# Side-chain changes in a nanobody designed against a RAMA domain-containing protein

The target was a RAMA domain-containing protein from Alphaproteobacteria.

Target sequence: MEAGLIKTGATLYDSRRRHTARVRSDGTLVSRDMTGSIHQIGAHVQGAPACNGWTFWHVENRGDLVPLDRLREEIRAISHA

Starting nanobody, numbered sequentially: QVQLQESGGGLVQPGGSLRLSCAASGSLSGFIQIGWYRQDPGKGRELVALIYDDGDTSYAGSVKGRFTISRDNAKNTVYLEMSSLKPEDTAVYYCNAIYETEDGENEQFWGQGTQVTVSS

Modelled complex:
Amino acid sequence: MEAGLIKTGATLYDSRRRHTARVRSDGTLVSRDMTGSIHQIGAHVQGAPACNGWTFWHVENRGDLVPLDRLREEIRAISHA
Amino acid sequence: QVQLQESGGGLVQPGGSLRLSCAASGSLSGFIQIGWYRQDPGKGRELVALIYDDGDTSYAGSVKGRFTISRDNAKNTVYLEMSSLKPEDTAVYYCNAIYETEDGENEQFWGQGTQVTVSS
Repeated sequence: MEAGLIKTGATLYDSRRRHTARVRSDGTLVSRDMTGSIHQIGAHVQGAPACNGWTFWHVENRGDLVPLDRLREEIRAISHA
Repeated sequence: QVQLQESGGGLVQPGGSLRLSCAASGSLSGFIQIGWYRQDPGKGRELVALIYDDGDTSYAGSVKGRFTISRDNAKNTVYLEMSSLKPEDTAVYYCNAIYETEDGENEQFWGQGTQVTVSS
């Protein structure tokens, strides 16, 4: 996950707030029993073989969930302006 | 609309190798993920491998270490390098891509499939 996108220690959610993970300083996620990429942890919490973590994980902003891919696009747009 | 064309399937002996190609009609920069699924007759499609727009990959456990997915953005093509092929890998292989529209919604596209047969 891109450096500076999400604060270390932030909690990420799926779209239904059923699964959570915490962001580590290196941009990996930790769930209760596993550490890995946004894709690996997304797959793990769902019991699935794969997961696109950019669309699966969300950050909470004032009660609203914003998927990581949307946040990344906003950051990239600012960088090219 | 986006079209996906698979190629590279065929008949191969156990232990052999094949490279599948999936050529996209549009730029790969528009896809959030591209990959391969496979299907035996009468069964559902099974994930084989995915490559995400950040370059990370996922593999089914049954192919991990034997198959490699990669992309060539200049050719708008995704490859599946298959090695150490087993009869159990016999299937129709489908390319699949997910595209994020300008409205932030996702569209899914499938190729027509390419047959891989592993038999002595």

All structures and effects described here were computed, and none was measured by experiment.

## 1. Candidate I32Y, Q33I, Y52V, D54E

In the starting design, the initial reference, Gln33 and the backbone of Ile32 hydrogen-bonded to target Asn52. Binder Tyr52 packed against target His39, Cys51 and Asn52 and hydrogen-bonded to the Cys51 backbone, while Asp54 made packing contacts and hydrogen bonds with target His39 and Trp54.

The variant showed reduced predicted binding and could not be placed reliably. Isoleucine and valine lack polar side-chain groups, so lost hydrogen bonds may have contributed.

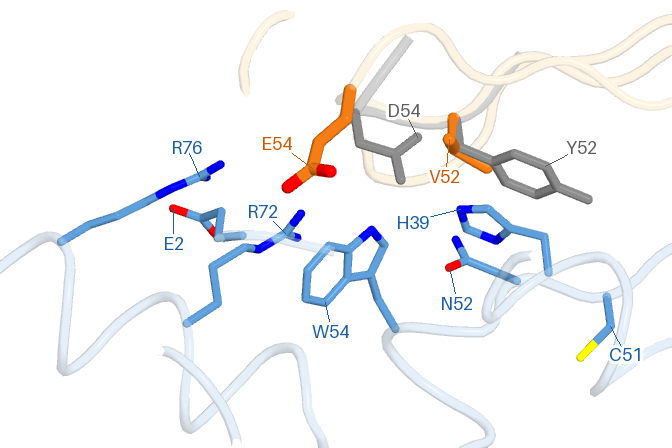
D54E and Y52V overlaid on the reference pose near target His39, Cys51, Asn52 and Trp54, with old side chains gray, new ones orange and target residues blue. The close-ups each come from a single predicted structure, whose polar contacts are dashed; only those that persist from model to model count as bonds in the text.

## 2. Candidate Y52N, D56N

Binder Tyr52 and Asp56, both in CDR2, lay against target His39. Following these changes, the target was predicted to be bound less well than by the reference. No dependable pose emerged. Asparagine can hydrogen-bond, but it probably could not replace the broad surface of the tyrosine ring.

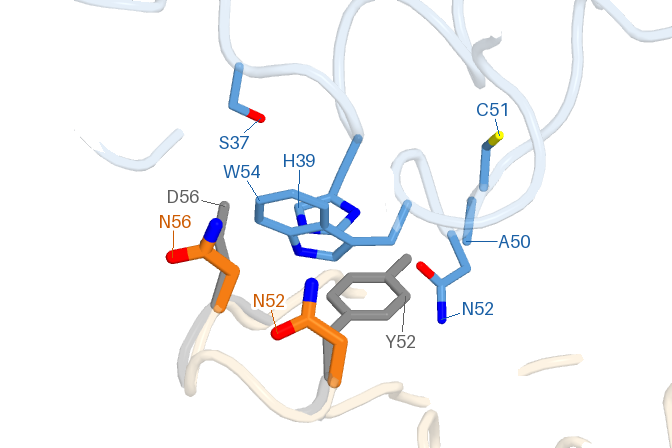
Y52N and D56N overlaid on the reference pose near target His39, Cys51 and Asn52.

## 3. Candidate S29K, G30N, I32V, D54G

Binder Ser29 and Gly30 made no persistent contact, whereas the Ile32 backbone met target Asn52 and Asp54 engaged target His39 and Trp54. The takeaway was that predicted binding deteriorated. The pose was uncertain, perhaps because glycine removed the Asp54 carboxylate, although the CDR1 changes could also have mattered.

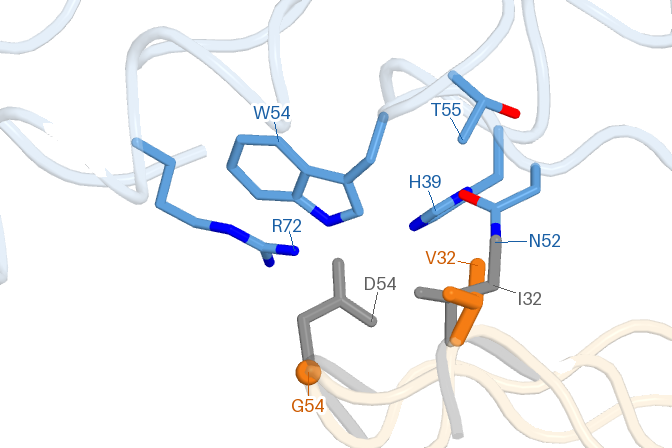
D54G and I32V overlaid on the reference pose near target His39, Asn52 and Trp54.

## 4. Candidate I32Y, S58N

Binder Ile32 reached target Asn52 through its backbone, and Ser58 only grazed target Pro49 and Ala50. The variant showed weaker modelled binding, without a well-defined complex. Neither original side chain had made a substantial contact, so the contacts did not explain the result.

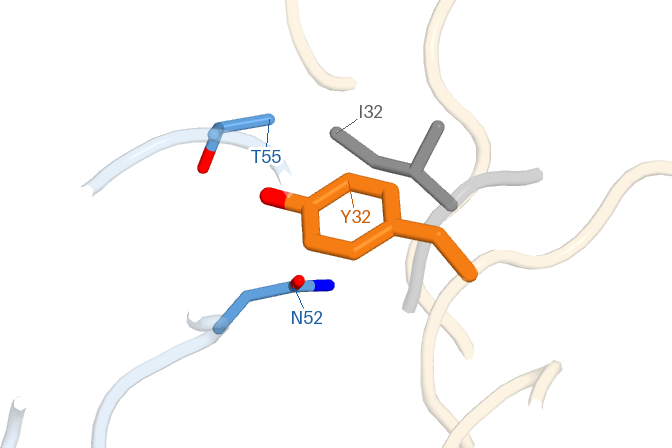
I32Y beside target Asn52 and Thr55.

## 5. Candidate I34T, D54G

Binder Ile34 had no regular partner on the target, while Asp54 hydrogen-bonded to target His39 and Trp54. With these changes, the target was expected to be bound worse than by the reference. The nanobody found no settled position. Loss of the aspartate's hydrogen bonds was again plausible, though I34T might have disturbed the nanobody itself.

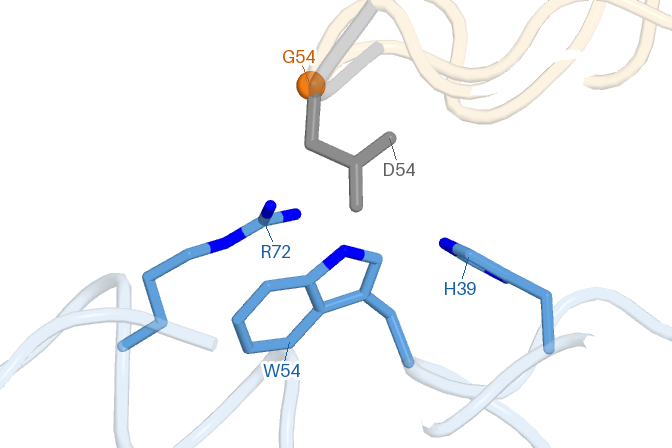
D54G overlaid on the reference pose near target His39, Trp54 and Arg72.

## 6. Candidate D54W, S58F

Aromatic residues replaced binder Asp54, which sat against target His39 and Trp54, and Ser58, which brushed target Pro49 and Ala50. Predicted binding declined, and no reliable arrangement was obtained. Tryptophan offers more surface than aspartate but cannot accept hydrogen bonds as a carboxylate does, and either ring may have been too bulky.

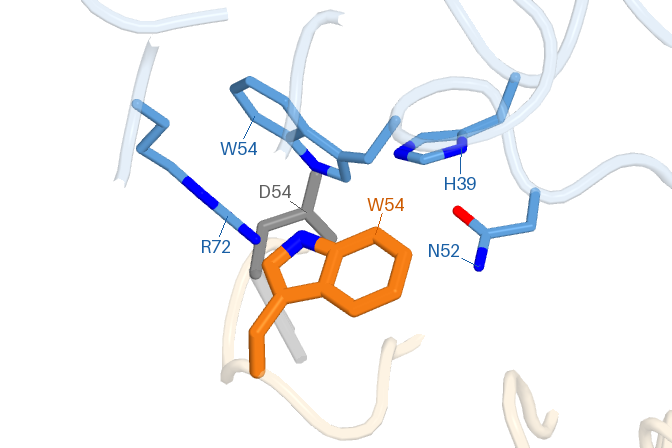
D54W beside target His39, Asn52, Trp54 and Arg72.

## 7. Candidate Y52V, D53F, D54E, D56E

These changes covered the CDR2 residues gathered around target His39, together with Asp53, which formed a salt bridge with target Arg72. The variant showed reduced computed binding and an unresolved pose. Glutamate preserved the charge at positions 54 and 56, but this presumably could not offset losing the tyrosine ring and the salt bridge.

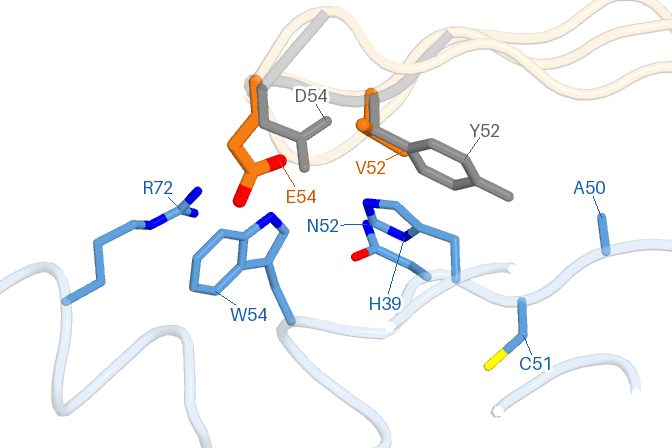
Y52V and D54E overlaid on the reference pose near target His39, Cys51, Trp54 and Arg72.

## 8. Candidate Y52W, D53S, D54H

Binder Tyr52 had contacted target His39, Cys51 and Asn52, Asp53 had paired with target Arg72, and Asp54 had bonded to target His39 and Trp54. After these changes, the target was predicted to be held less well. No trustworthy pose was found, suggesting that an aromatic ring at position 52 was insufficient when both neighbouring carboxylates were gone.

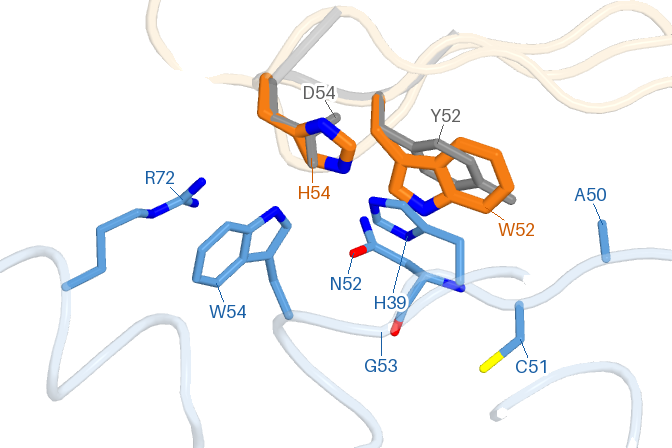
Y52W and D54H overlaid on the reference pose near target His39, Cys51, Asn52 and Trp54.

## 9. Candidate I32L, Y52D, D53R, E100D

Binder Ile32 and Tyr52 both met target Asn52, Asp53 paired with target Arg72, and Glu100 in CDR3 lay near the similarly charged target Asp69. On balance, modelled binding deteriorated, and the placement was doubtful. D53R probably turned attraction into repulsion, while Y52D removed the ring and E100D left the acidic mismatch in place.

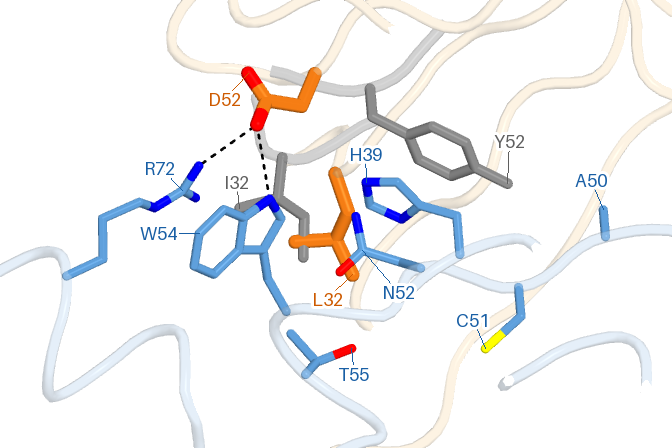
Y52D and I32L near target His39, Cys51, Asn52 and Thr55.

## 10. Candidate F31V, I32V, I34T, D54G

Binder Phe31 and Ile34 made no lasting contact, the Ile32 backbone bonded to target Asn52, and Asp54 engaged target His39 and Trp54. The variant showed poorer predicted binding and no credible pose. D54G had now accompanied losses in different backgrounds, which implicated the aspartate without isolating it.

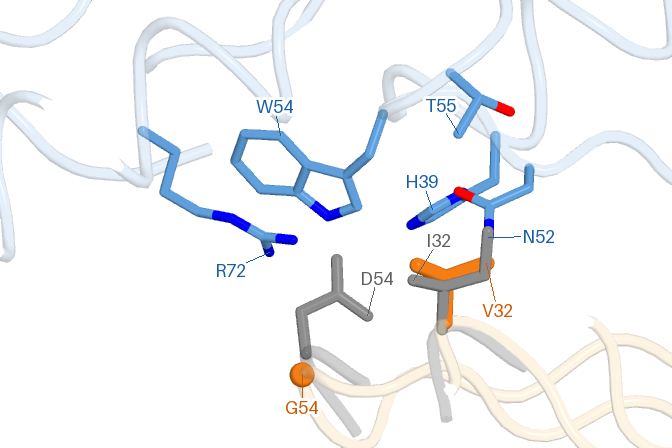
D54G and I32V overlaid on the reference pose near target His39, Asn52, Trp54 and Thr55.

## 11. Candidate I32L, E100R

Binder Ile32 made its backbone hydrogen bond to target Asn52, and Glu100 faced the negative charge of target Asp69. Following these changes, the target was predicted to be bound far better, and the candidate became the reference.

Leu32 kept the backbone bond. Arg100 packed against target Asp69 and Glu73 and formed salt bridges with both, despite lying near target Arg72. Replacing repulsion with attraction at this helical acidic patch was the likeliest explanation, although a contribution from I32L could not be excluded.

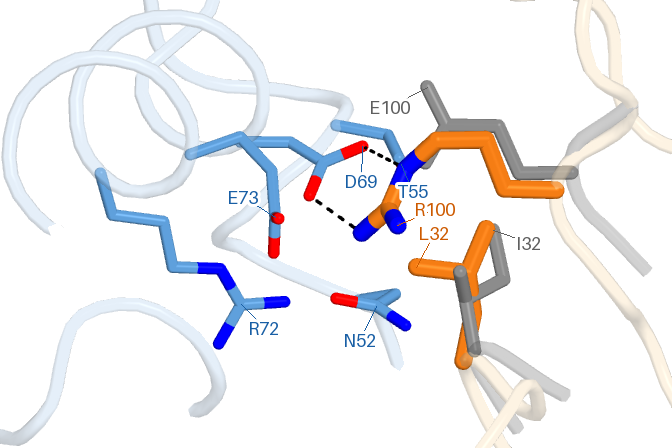
E100R and I32L near target Asn52, Asp69, Arg72 and Glu73.

## 12. Candidate R100W, N106D

Binder Arg100 bridged target Asp69 and Glu73, while Asn106 lightly touched target Thr55. The result was a large deterioration in predicted binding. Trp100 still packed against both acidic residues but formed no salt bridges, and Asp106 brought a negative charge close to target Asp69. Both observations suggested that this patch favored positive charge over packing alone.

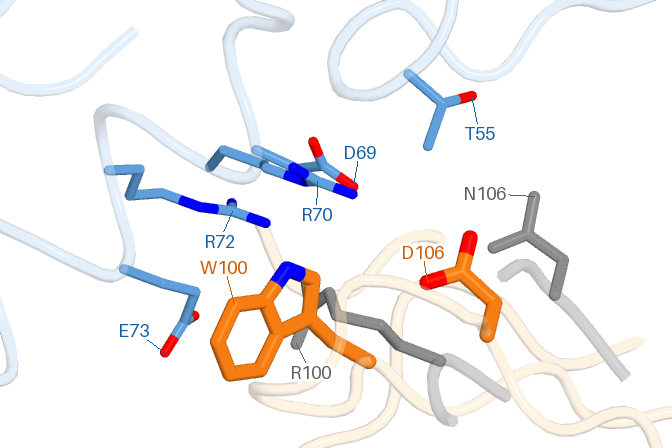
R100W and N106D near target Thr55, Asp69, Arg72 and Glu73.

## 13. Candidate L50I, G104A, Q108R

Binder Leu50 made marginal contact with target Ala50, and Gly104 and Gln108 in CDR3 had no consistent partners. The variant showed improved predicted binding and replaced the reference.

Ile50 remained marginal, and Ala104 and Arg108 gained no steady contacts. Elsewhere, Leu32 began packing against target Thr55, and Arg100 lay near target Arg76. Packing was lost between Asp54 and target His39 and between Arg100 and target Asp69. These mixed shifts did not clearly explain the gain.

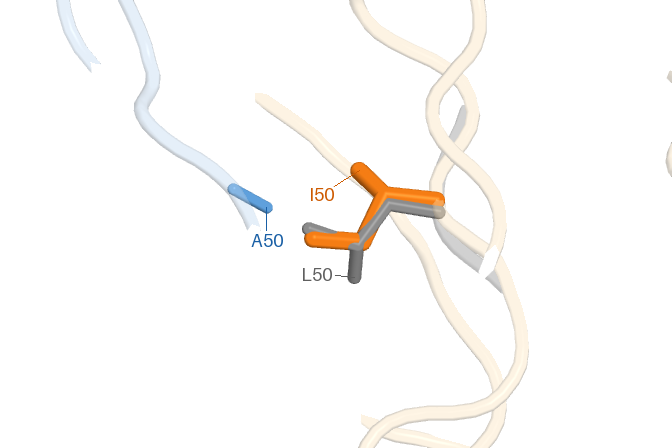
L50I beside target Ala50.

## 14. Candidate Y52H, D54I, D56L, R100Y

In the new reference, Tyr52, Asp54 and Asp56 surrounded target His39, Asp56 also hydrogen-bonded to target Ser37, and Arg100 paired with target Asp69 and Glu73. With these changes, the target was expected to be bound far worse. No convincing pose remained, probably because hydrophobic residues removed CDR2 hydrogen bonds while tyrosine removed the CDR3 salt bridges.

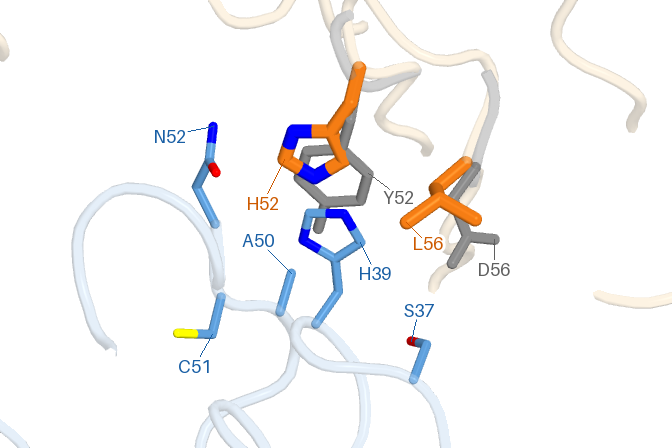
Y52H and D56L overlaid on the reference pose near target Ser37, His39, Cys51 and Asn52.

## 15. Candidate Y52K, D53R, D56N, R100V

Binder Tyr52 and Asp56 lay against target His39, Asp53 paired with target Arg72, and Arg100 with target Asp69 and Glu73. Computed binding fell sharply, and the complex was poorly defined. Positive charge had effectively moved from the target's acidic patch to the vicinity of its Arg72, probably spoiling the match at both sites.

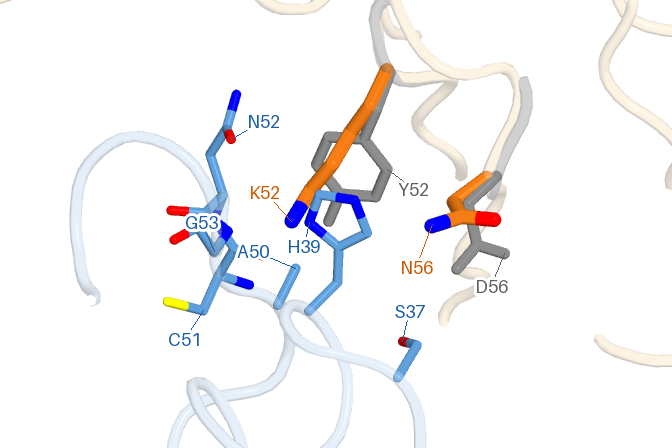
Y52K and D56N overlaid on the reference pose near target Ser37, His39, Cys51 and Asn52.

## 16. Candidate F31I, Y99R, T101D, E102S

Neither binder Phe31 nor the CDR3 residues Tyr99, Thr101 and Glu102 touched the target consistently. The variant showed stronger predicted binding and was carried forward as the reference.

The replacements likewise made no steady contacts. Asp54 regained its packing against target His39, while Leu32 lost its contacts with target Asn52 and Thr55. An indirect effect on the loop around Arg100 was possible, but the contacts did not establish a cause.

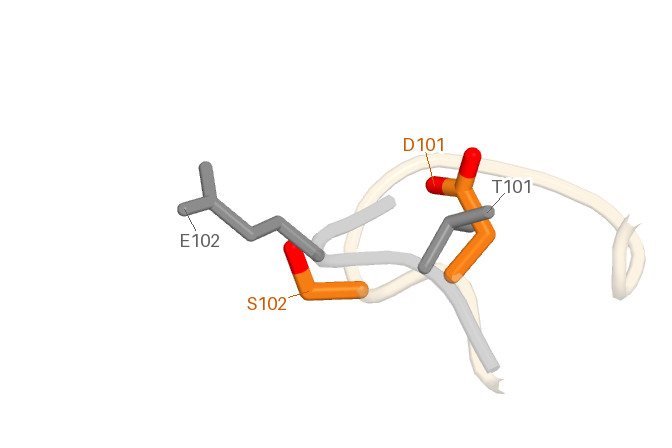
E102S and T101D, with no target residue close enough to be drawn.

## 17. Candidate D54L, D56S, S58V

Binder Asp54 bonded to target His39 and Trp54, Asp56 met target Ser37 and His39, and Ser58 now packed against target Ala50. Following these changes, the target was predicted to be bound far less well. The pose became unreliable even with Tyr52 and Arg100 retained, suggesting that this polar stretch of CDR2 mattered in its own right.

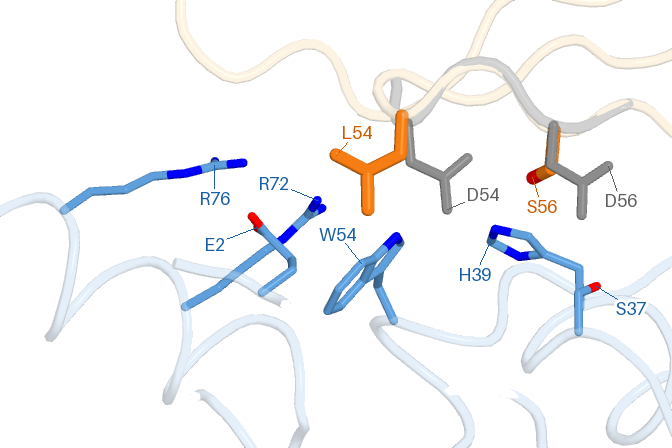
D54L and D56S overlaid on the reference pose near target Ser37, His39 and Trp54.

## Final design and the preferences of the target

Candidate 16 was the best design overall, with a confidently modelled interface and far better predicted binding than the start. It carried F31I, I32L, L50I, Y99R, E100R, T101D, E102S, G104A and Q108R.

Final sequence: QVQLQESGGGLVQPGGSLRLSCAASGSLSGILQIGWYRQDPGKGRELVAIIYDDGDTSYAGSVKGRFTISRDNAKNTVYLEMSSLKPEDTAVYYCNAIRRDSDAENERFWGQGTQVTVSS

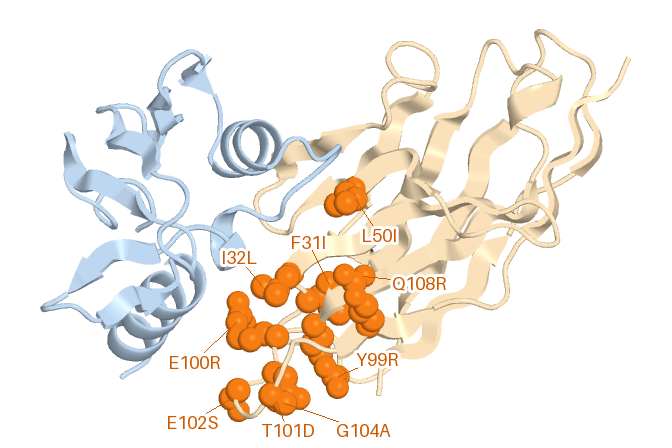
The final complex, with the target pale blue, the binder pale orange and side chains that differ from the start shown as orange spheres.

The predictions favored keeping the CDR2 core: tyrosine at 52 against target His39, Cys51 and Asn52, and aspartates at 53 for target Arg72, at 54 for target His39 and Trp54, and at 56 for target Ser37 and His39. Every candidate that altered this core fared worse, although none tested a change alone. Around it, Gln33 supplied a hydrogen bond to target Asn52, while framework Leu47 and the small Ser58 rested against the target loop at Pro49 and Ala50.

In CDR3, the predictions favored arginine at position 100, whose long, positive side chain reached target Asp69 and Glu73. Further gains came from groups of changes with little direct contact. The features to avoid, on this computed evidence, were negative charge near target Asp69, a neutral residue at binder position 100, positive charge at binder position 53, and replacement of the CDR2 tyrosine or aspartates, whether by smaller, bulkier or more hydrophobic residues.